An antibody Fv against a HicB family antitoxin

The binder covers a surface where a helix rich in glutamates, with an exposed tryptophan, lies beside a small sheet and short loops. That surface belongs to a type II toxin-antitoxin system HicB family antitoxin from a Thermoleophilaceae bacterium. The structures and binding changes described here all come from computational scoring of predicted interfaces, and none has been measured.

Target: MTYTAVITAGDDGWFCAQVPEVPGAISQGRTLGEARVNVEEALRLALEWRIAEGETPPEPVGVTVSQVTVTSS

Starting Fv: VH: EVQLVESGGGLVQPGGSLRLSCAASGFTFSNSYMHWVRQAPGKGLEWVASIRVSKGRTYYADSVKGRFTISADTSKNTAYLQMNSLRAEDTAVYYCARDVSDDDRSPPLGFGYWGQGTLVTVSS VL: DIQMTQSPSSLSASVGDRVTITCRASQDISSFLAWYQQKPGKAPKLLIYSAFLLQSGVPSRFSGSRSGTDFTLTISSLQPEDFATYYCQQIVPFRGSLTFGQGTKVEIK

Modelled complex:
Amino acid sequence: MTYTAVITAGDDGWFCAQVPEVPGAISQGRTLGEARVNVEEALRLALEWRIAEGETPPEPVGVTVSQVTVTSS
Amino acid sequence: EVQLVESGGGLVQPGGSLRLSCAASGFTFSNSYMHWVRQAPGKGLEWVASIRVSKGRTYYADSVKGRFTISADTSKNTAYLQMNSLRAEDTAVYYCARDVSDDDRSPPLGFGYWGQGTLVTVSS
Amino acid sequence: DIQMTQSPSSLSASVGDRVTITCRASQDISSFLAWYQQKPGKAPKLLIYSAFLLQSGVPSRFSGSRSGTDFTLTISSLQPEDFATYYCQQIVPFRGSLTFGQGTKVEIK
Repeated sequence: MTYTAVITAGDDGWFCAQVPEVPGAISQGRTLGEARVNVEEALRLALEWRIAEGETPPEPVGVTVSQVTVTSS
Repeated sequence: EVQLVESGGGLVQPGGSLRLSCAASGFTFSNSYMHWVRQAPGKGLEWVASIRVSKGRTYYADSVKGRFTISADTSKNTAYLQMNSLRAEDTAVYYCARDVSDDDRSPPLGFGYWGQGTLVTVSS
Repeated sequence: DIQMTQSPSSLSASVGDRVTITCRASQDISSFLAWYQQKPGKAPKLLIYSAFLLQSGVPSRFSGSRSGTDFTLTISSLQPEDFATYYCQQIVPFRGSLTFGQGTKVEIK
């Protein structure tokens, strides 16, 4: 199965990666590629846990990215 | 506000039994993971047991398997630790804790909220 | 079982010092690691979970990082209230074991 990873650059030069479809699949890396590899490992462990609990893995669903503007008065 | 209050500690003889309670409030108990951690006098922290409340799934440290039982009663928002066949090395302050995750789809991530602890002394 | 080896066992430091505490896992635990602070006579307090996520209400001088199986808690500028014992914990869910390190006592110099 293929899930969506969301990777964001932090101010400290680290990349934080998470998989919204699978809570607990979160990690970081010094590069975008490292963050992706590291979050794949966290994802595998989170899915293994779900299966060990007797559950089916969540279905991969599309992740919609939208911009929301906050205006102040 | 998350509040956890342990009770049921006391003095007990070796081979005896105690039941600890952890009364919980300020969160959705049924979506939570609850944990028991103990600390012997002057020693570090030792994980004892955990429960995934929504599923009743339980986990135990090897040192307590077969002797301790963790459970939860969602109607009372209370977790329990039934301790049987107690030994001197079970003497400790027992803390209950709630996991930082309140999403039942997540594995446990860290013990985010703790009670004040209750002392169990196992001595002749 | 996954063993967590904390170093140092104790350290002395002055207010304003940068303090670093290390925890090594005996096998890969990904980012499933938490850090706790405990003061004498008090319950532990969660500082960091998922190796680097700061718990709500924890000052930003605390940070966590990972390199392979080595995990680091850093206090960028030690404050008087930071003199305590610190514990790491692996929390890999599929093993059913949630082991703590042995602790690091941070004392005033």

Numbering is sequential along each chain rather than by an antibody scheme. Binder residues are marked heavy or light, and unmarked residues are the target's.

At the start, the heavy chain surrounds W49 near the end of the helix, reaches the loop residue P23, and sets the basic side chains of CDR-H2 against E53 and E55. The light chain covers E41, A42 and L45 earlier in the helix, along with the strand residues C16, I26, S27 and Q28. Each candidate is built on and compared with the reference, the best design so far, which is initially the starting Fv.

1. With heavy R105->K, predicted affinity falls. In the reference, this CDR-H3 arginine lies against R50 and shares a backbone hydrogen bond with it. The lysine candidate cannot be placed reliably, so its contacts are unknown. Since the charge is preserved, arginine's longer reach or flat guanidinium group may be what matters.

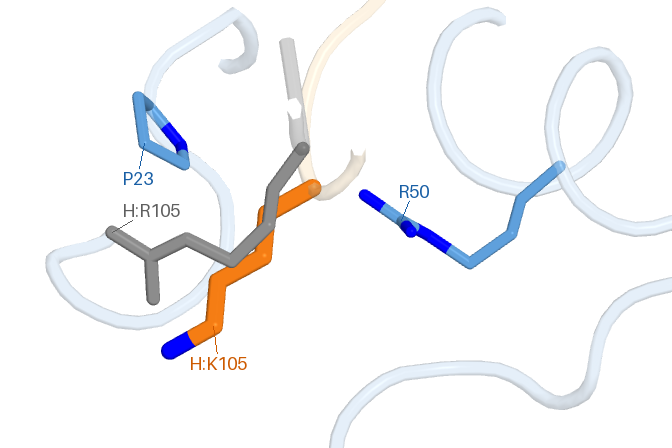
Heavy R105->K near P23 and R50, with the old side chain in gray, the new one in orange and target residues in blue. Each close-up shows one of several predicted models, with close polar atoms joined by dashes; only those that persist from model to model count as bonds in the text.

2. Heavy R57->N + heavy S106->D lowers predicted affinity. In CDR-H2, the asparagine reduces a salt bridge with E53 to a hydrogen bond. In CDR-H3, the aspartate still touches P23 and adds a salt bridge with R50, but neighboring heavy R105 loses its backbone bond to that residue. The new ion pair may not repay these losses.

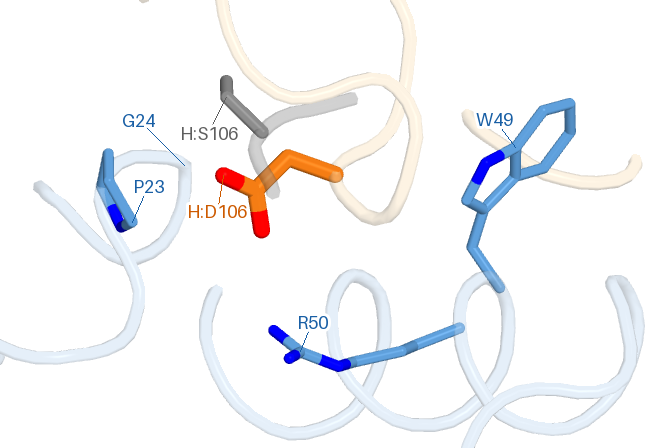
Heavy S106->D with P23, G24, W49 and R50.

3. For light S31->T + light F52->Y, predicted affinity falls sharply. The serine, in CDR-L1, hydrogen-bonds to the backbone of I26, while the phenylalanine, in CDR-L2, rests across C16, I26, S27 and Q28. No trustworthy complex emerges for the candidate. The substitutions add only a methyl and a hydroxyl, which hints at a tight fit against the sheet.

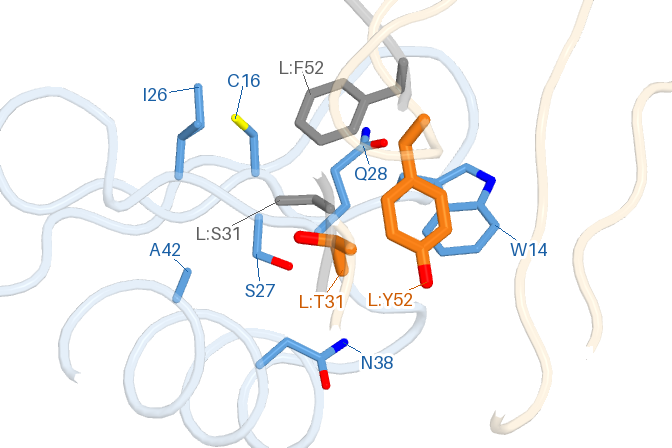
Light F52->Y and light S31->T beside C16, I26, S27 and Q28.

4. Heavy N31->G + heavy R105->D + light L53->M brings a fall in predicted affinity. Heavy position 31, in CDR-H1, has no lasting contact with either side chain, and the methionine covers I26 as the leucine did. The aspartate keeps the backbone bond with R50 but packs against P23 instead. Light S31 also shifts its hydrogen bond from the I26 backbone to S27. These modest changes point to no clear cause.

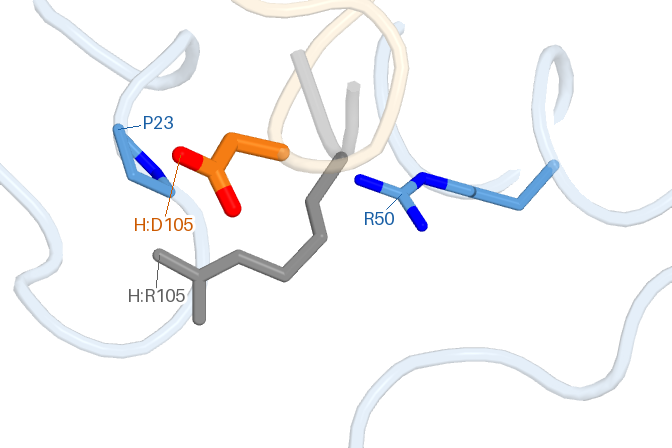
Heavy R105->D alongside P23 and R50.

5. Heavy R52->K + heavy R105->Q + light S31->T sends predicted affinity steeply down. Heavy R52 normally lies on W49 while pairing with both E53 and E55, a combination lysine is less equipped for. The other substitutions alter the contacts with R50 and the strand edge. The candidate's placement is too uncertain to show which of these suffers.

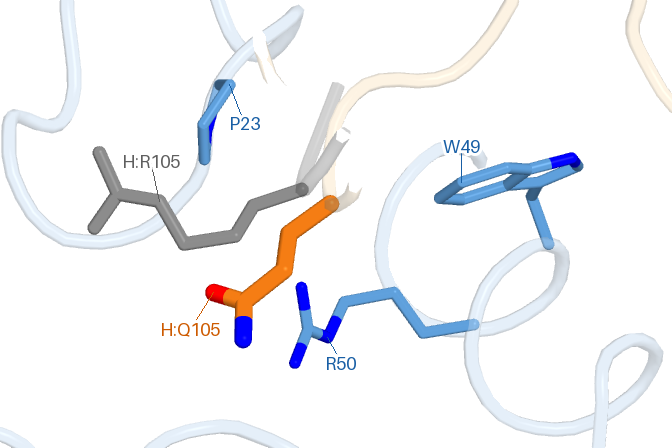
Heavy R105->Q near P23, W49 and R50.

6. Predicted affinity falls a long way with heavy P107->F + light F32->L. The proline packs against W49 from CDR-H3, and the phenylalanine covers A42 and L45 from CDR-L1. The model finds no dependable arrangement for their replacements. Both sites stay hydrophobic, so the likelier issue is shape: a stiff loop residue becomes bulky, or a flat ring becomes a branched chain.

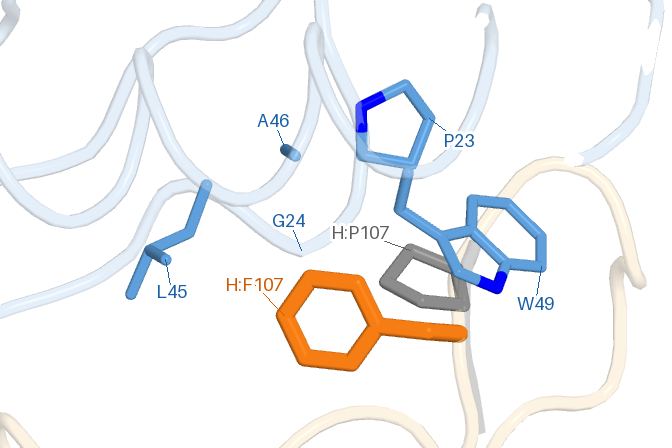
Heavy P107->F among P23, G24, L45, A46 and W49.

7. Heavy Y33->W + light F52->V + light P93->L gives a lower predicted affinity. In CDR-H1, the tryptophan lies against W49 as the tyrosine did, but the leucine in CDR-L3 only grazes it. The valine reaches just Q28, leaving C16, I26 and S27 behind, and light S31 loses its bond to the I26 backbone. Although light F94 now meets W49, thinner coverage of the sheet plausibly outweighs that gain.

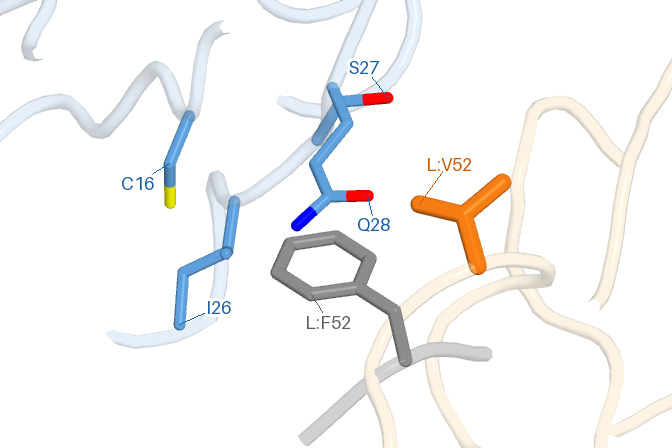
Light F52->V facing C16, I26, S27 and Q28.

8. With heavy K55->R + light F94->W, predicted affinity rises. The arginine keeps the salt bridge with E55 and now packs against it too. In CDR-L3, where the phenylalanine had no persistent contact, the tryptophan spreads over L45, E48, W49 and A52 and hydrogen-bonds to E48. Light R95 gains a salt bridge with E48 and heavy Y33 a hydrogen bond to W49, while light P93 leaves W49. A large ring with a polar NH seems suited to this partly hydrophobic, partly acidic face, though the arginine may contribute as well. This candidate becomes the reference.

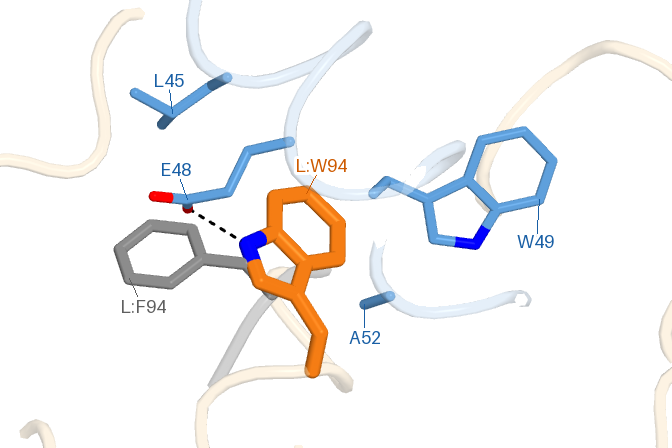
Light F94->W against L45, E48, W49 and A52.

9. Heavy R52->N + heavy R57->Y + light S30->V makes predicted affinity fall. Both new heavy residues hydrogen-bond to E53, the tyrosine through that residue's backbone, but the arginines' salt bridges disappear, as does the packing of heavy position 52 on W49. The valine touches E41, A42 and L45 while giving up the serine's bond to the A42 backbone. Removing two positive charges beside the glutamates is a plausible cost.

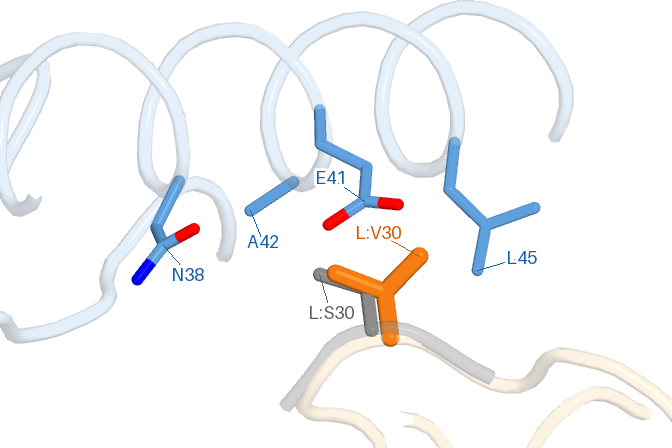
Light S30->V with N38, E41, A42 and L45.

10. Predicted affinity drops for light F32->Y + light F52->Q. The tyrosine hydrogen-bonds to the backbones of G24 and A42 and stays on L45, but trades A46 for A42 in its packing. The glutamine touches W14 and Q28, abandoning C16, I26 and S27, and light W94 loses its bond to E48. The added polar contacts apparently cannot replace the lost fit.

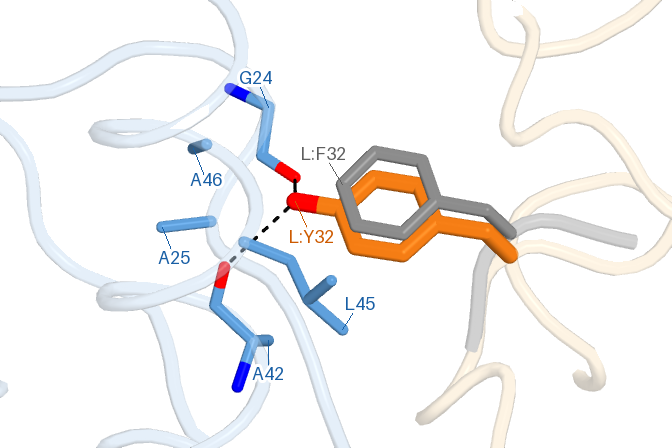
Light F32->Y among G24, A25, A42, L45 and A46.

11. Heavy Y59->V + heavy P107->A causes a large fall in predicted affinity. Valine cannot supply the tyrosine's hydrogen bond from CDR-H2 to E53, and alanine lacks the ring that sat against W49. How this candidate would dock is unresolved. Both replacements of heavy P107 have now fared badly, suggesting that the proline shapes its loop, but each came with another substitution.

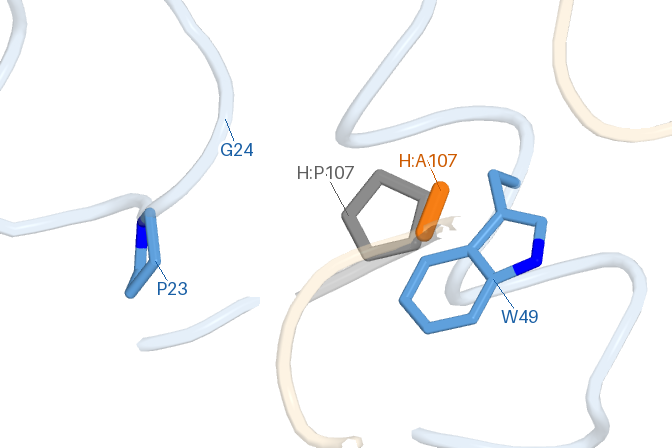
Heavy P107->A near P23, G24 and W49.

12. Light D28->N raises predicted affinity. The CDR-L1 aspartate sat close to E41, one negative charge facing another, whereas the similarly sized asparagine hydrogen-bonds to it. This is the only substitution, so the gain belongs to it, most likely because repulsion gives way to attraction. It comes even though heavy R57 loses its salt bridge with E53. The asparagine is carried into the new reference.

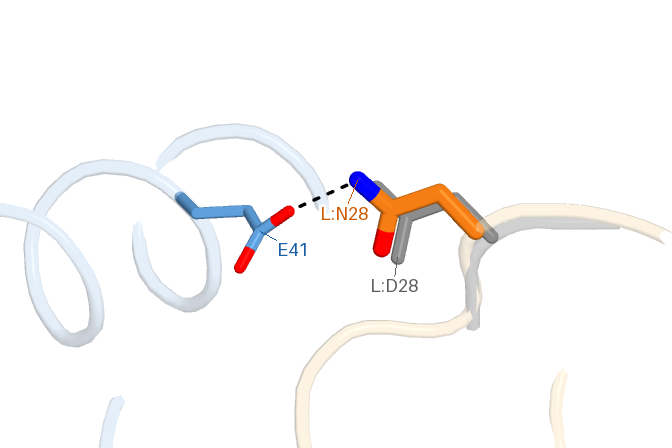
Light D28->N next to E41.

13. With heavy R57->K + light S31->L, predicted affinity plunges. The lysine still touches E53 but lacks the arginine's hydrogen bond to the A52 backbone. The leucine, with no hydroxyl for the I26 backbone, lies against N38 instead. Light F52 loses C16, light F32 loses A46, and heavy Y33 loses its bond to W49. Such scattered losses suggest that the bulkier leucine may unseat the Fv.

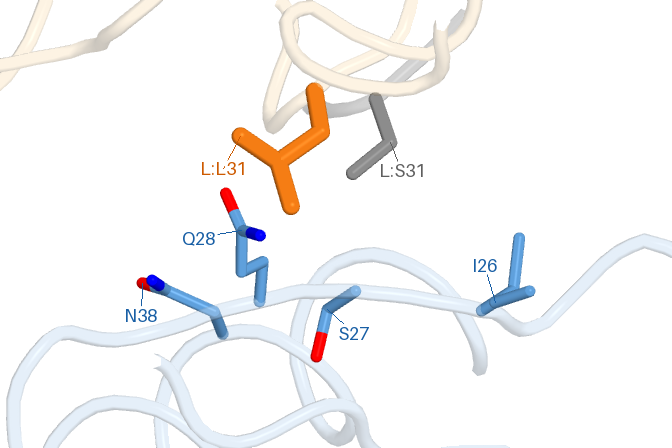
Light S31->L with I26, S27, Q28 and N38.

14. Heavy Y33->V + heavy Y59->L + light S30->N also lowers predicted affinity greatly. The valine scarcely reaches W49, which the tyrosine both covered and hydrogen-bonded, and the leucine loses the link to E53. The asparagine bonds to S27, E41 and the N38 backbone, yet light S31 lets go of I26 and the framework residue light R66 loses a salt bridge with E41. Its new bonds seem to displace existing ones while the heavy chain's hold weakens.

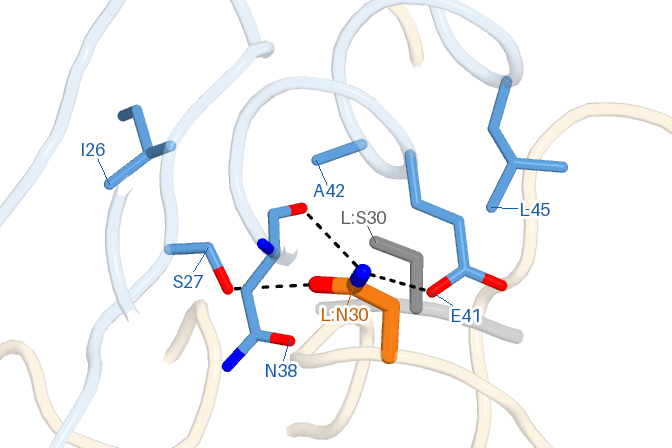
Light S30->N among S27, N38, E41 and A42.

15. Predicted affinity rises with heavy R57->S + light S30->A + light L98->G. The serine hydrogen-bonds directly to E53, replacing the arginine's packing there and its bond to the A52 backbone, and heavy Y33 gains a bond to E53 too. The alanine gives up a hydrogen bond to A42 but nestles against E41 and A42, while light V92 comes onto L45. Light position 98, in CDR-L3, has no consistent target contact before or after. Smaller side chains may let the loops settle closer, though the contributions cannot be separated. All three enter the reference.

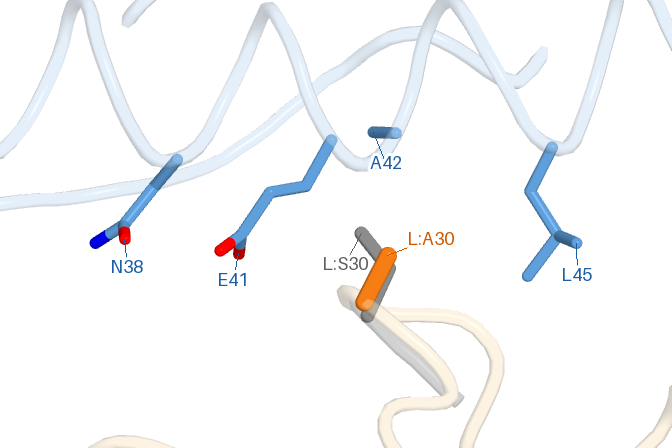
Light S30->A beside N38, E41, A42 and L45.

16. Heavy S106->T + light I91->V leaves predicted affinity essentially unchanged. The threonine packs against P23, where the serine only brushed P23 and W49, and light position 91 stays clear of the target. Heavy P107 gains G24, heavy P108 gains W49 and light F32 gains A42, but light V92 loses L45. The shifts appear to balance, and the reference stands.

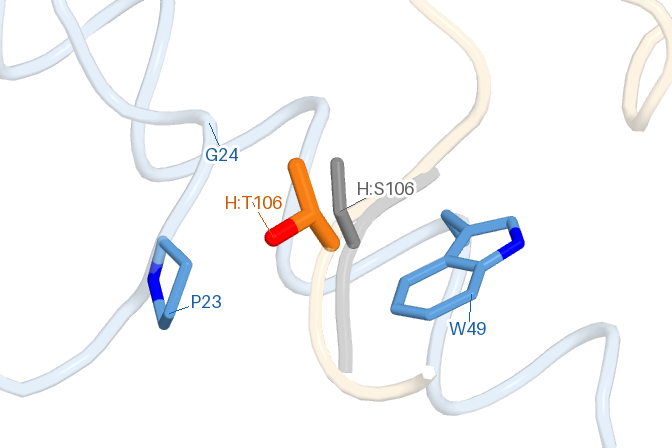
Heavy S106->T near P23, G24 and W49.

17. For light F32->V + light F52->Y, the predicted affinity is far lower. Of the G24, L45 and A46 contacts made by light F32, valine retains only L45. The tyrosine touches only Q28, and light S31 again loses the I26 backbone. As in candidate 3, the added hydroxyl may keep the ring from seating on the sheet, though neither candidate tests it alone.

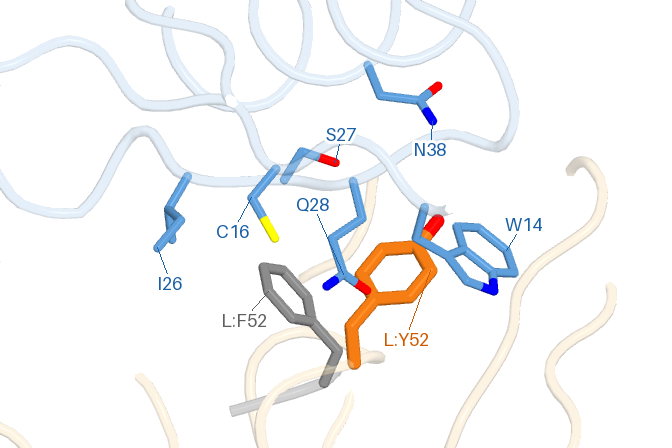
Light F52->Y with W14, C16, I26, S27 and Q28.

18. Heavy R105->Y + light W94->F lowers predicted affinity. The tyrosine lies against R50 and P58, whereas the reference arginine touches P23. The phenylalanine contacts E48, W49 and A52 but misses L45, and heavy Y33 loses its hydrogen bonds to W49 and E53. This fits a preference for the larger ring at light position 94, although every candidate replacing heavy R105 has also fallen. Neither substitution is kept.

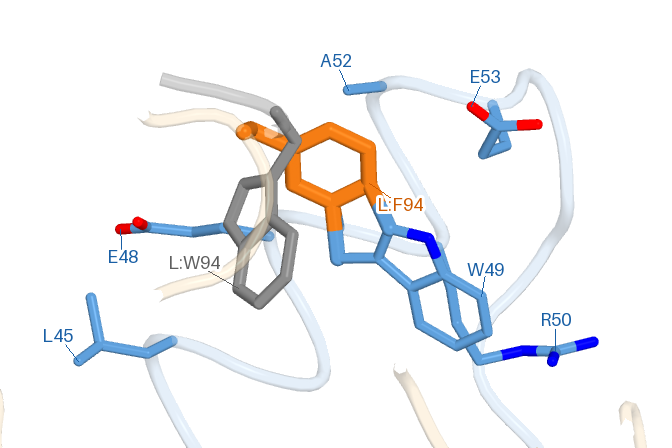
Light W94->F against L45, E48, W49 and A52.

The best design is candidate 15, which carries heavy K55->R + heavy R57->S + light D28->N + light S30->A + light F94->W + light L98->G. Its interface is modelled with confidence, and its predicted affinity is far above that of the starting Fv.

Final Fv: VH: EVQLVESGGGLVQPGGSLRLSCAASGFTFSNSYMHWVRQAPGKGLEWVASIRVSRGSTYYADSVKGRFTISADTSKNTAYLQMNSLRAEDTAVYYCARDVSDDDRSPPLGFGYWGQGTLVTVSS VL: DIQMTQSPSSLSASVGDRVTITCRASQNIASFLAWYQQKPGKAPKLLIYSAFLLQSGVPSRFSGSRSGTDFTLTISSLQPEDFATYYCQQIVPWRGSGTFGQGTKVEIK

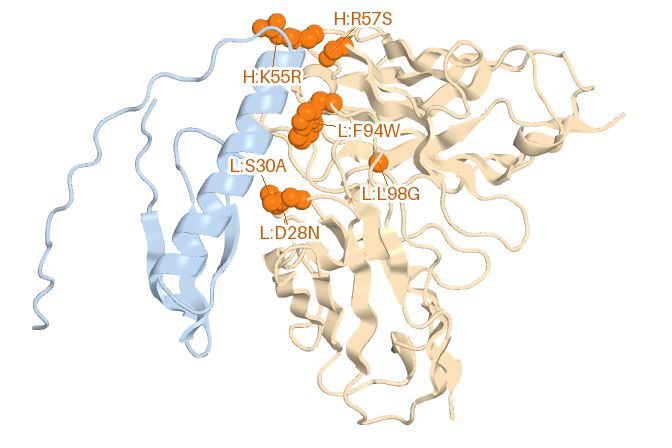
The whole final complex, with the target in pale blue, the binder in pale orange and side chains that differ from the start as orange spheres.

For this target, the predictions favor well-fitted rings on the hydrophobic surfaces: light F52 across the sheet, light F32 among G24, L45 and A46, light W94 along L45, E48 and W49, and heavy Y33 and heavy P107 against W49. Around these, they favor positive charges or hydrogen-bond donors facing the glutamates. Heavy R52 and heavy R55 pair with the acidic end of the helix and its following loop, supported at E53 by heavy Y33, heavy S57 and heavy Y59. Light R95 meets E48, while light N28 and light R66 meet E41. Where CDR-L1 approaches the target, small residues are preferred, with alanine at light position 30 and serine at light position 31 to bond the I26 backbone.

The predictions argue against an acid beside E41, extra bulk at light position 31, replacing light F32 or light F52, and trading the heavy-chain tyrosines for aliphatic residues. Heavy R105 also seems best kept, though its contacts do not explain why. Only light D28->N and heavy R105->K are tested singly, so the other preferences are inferred from combinations.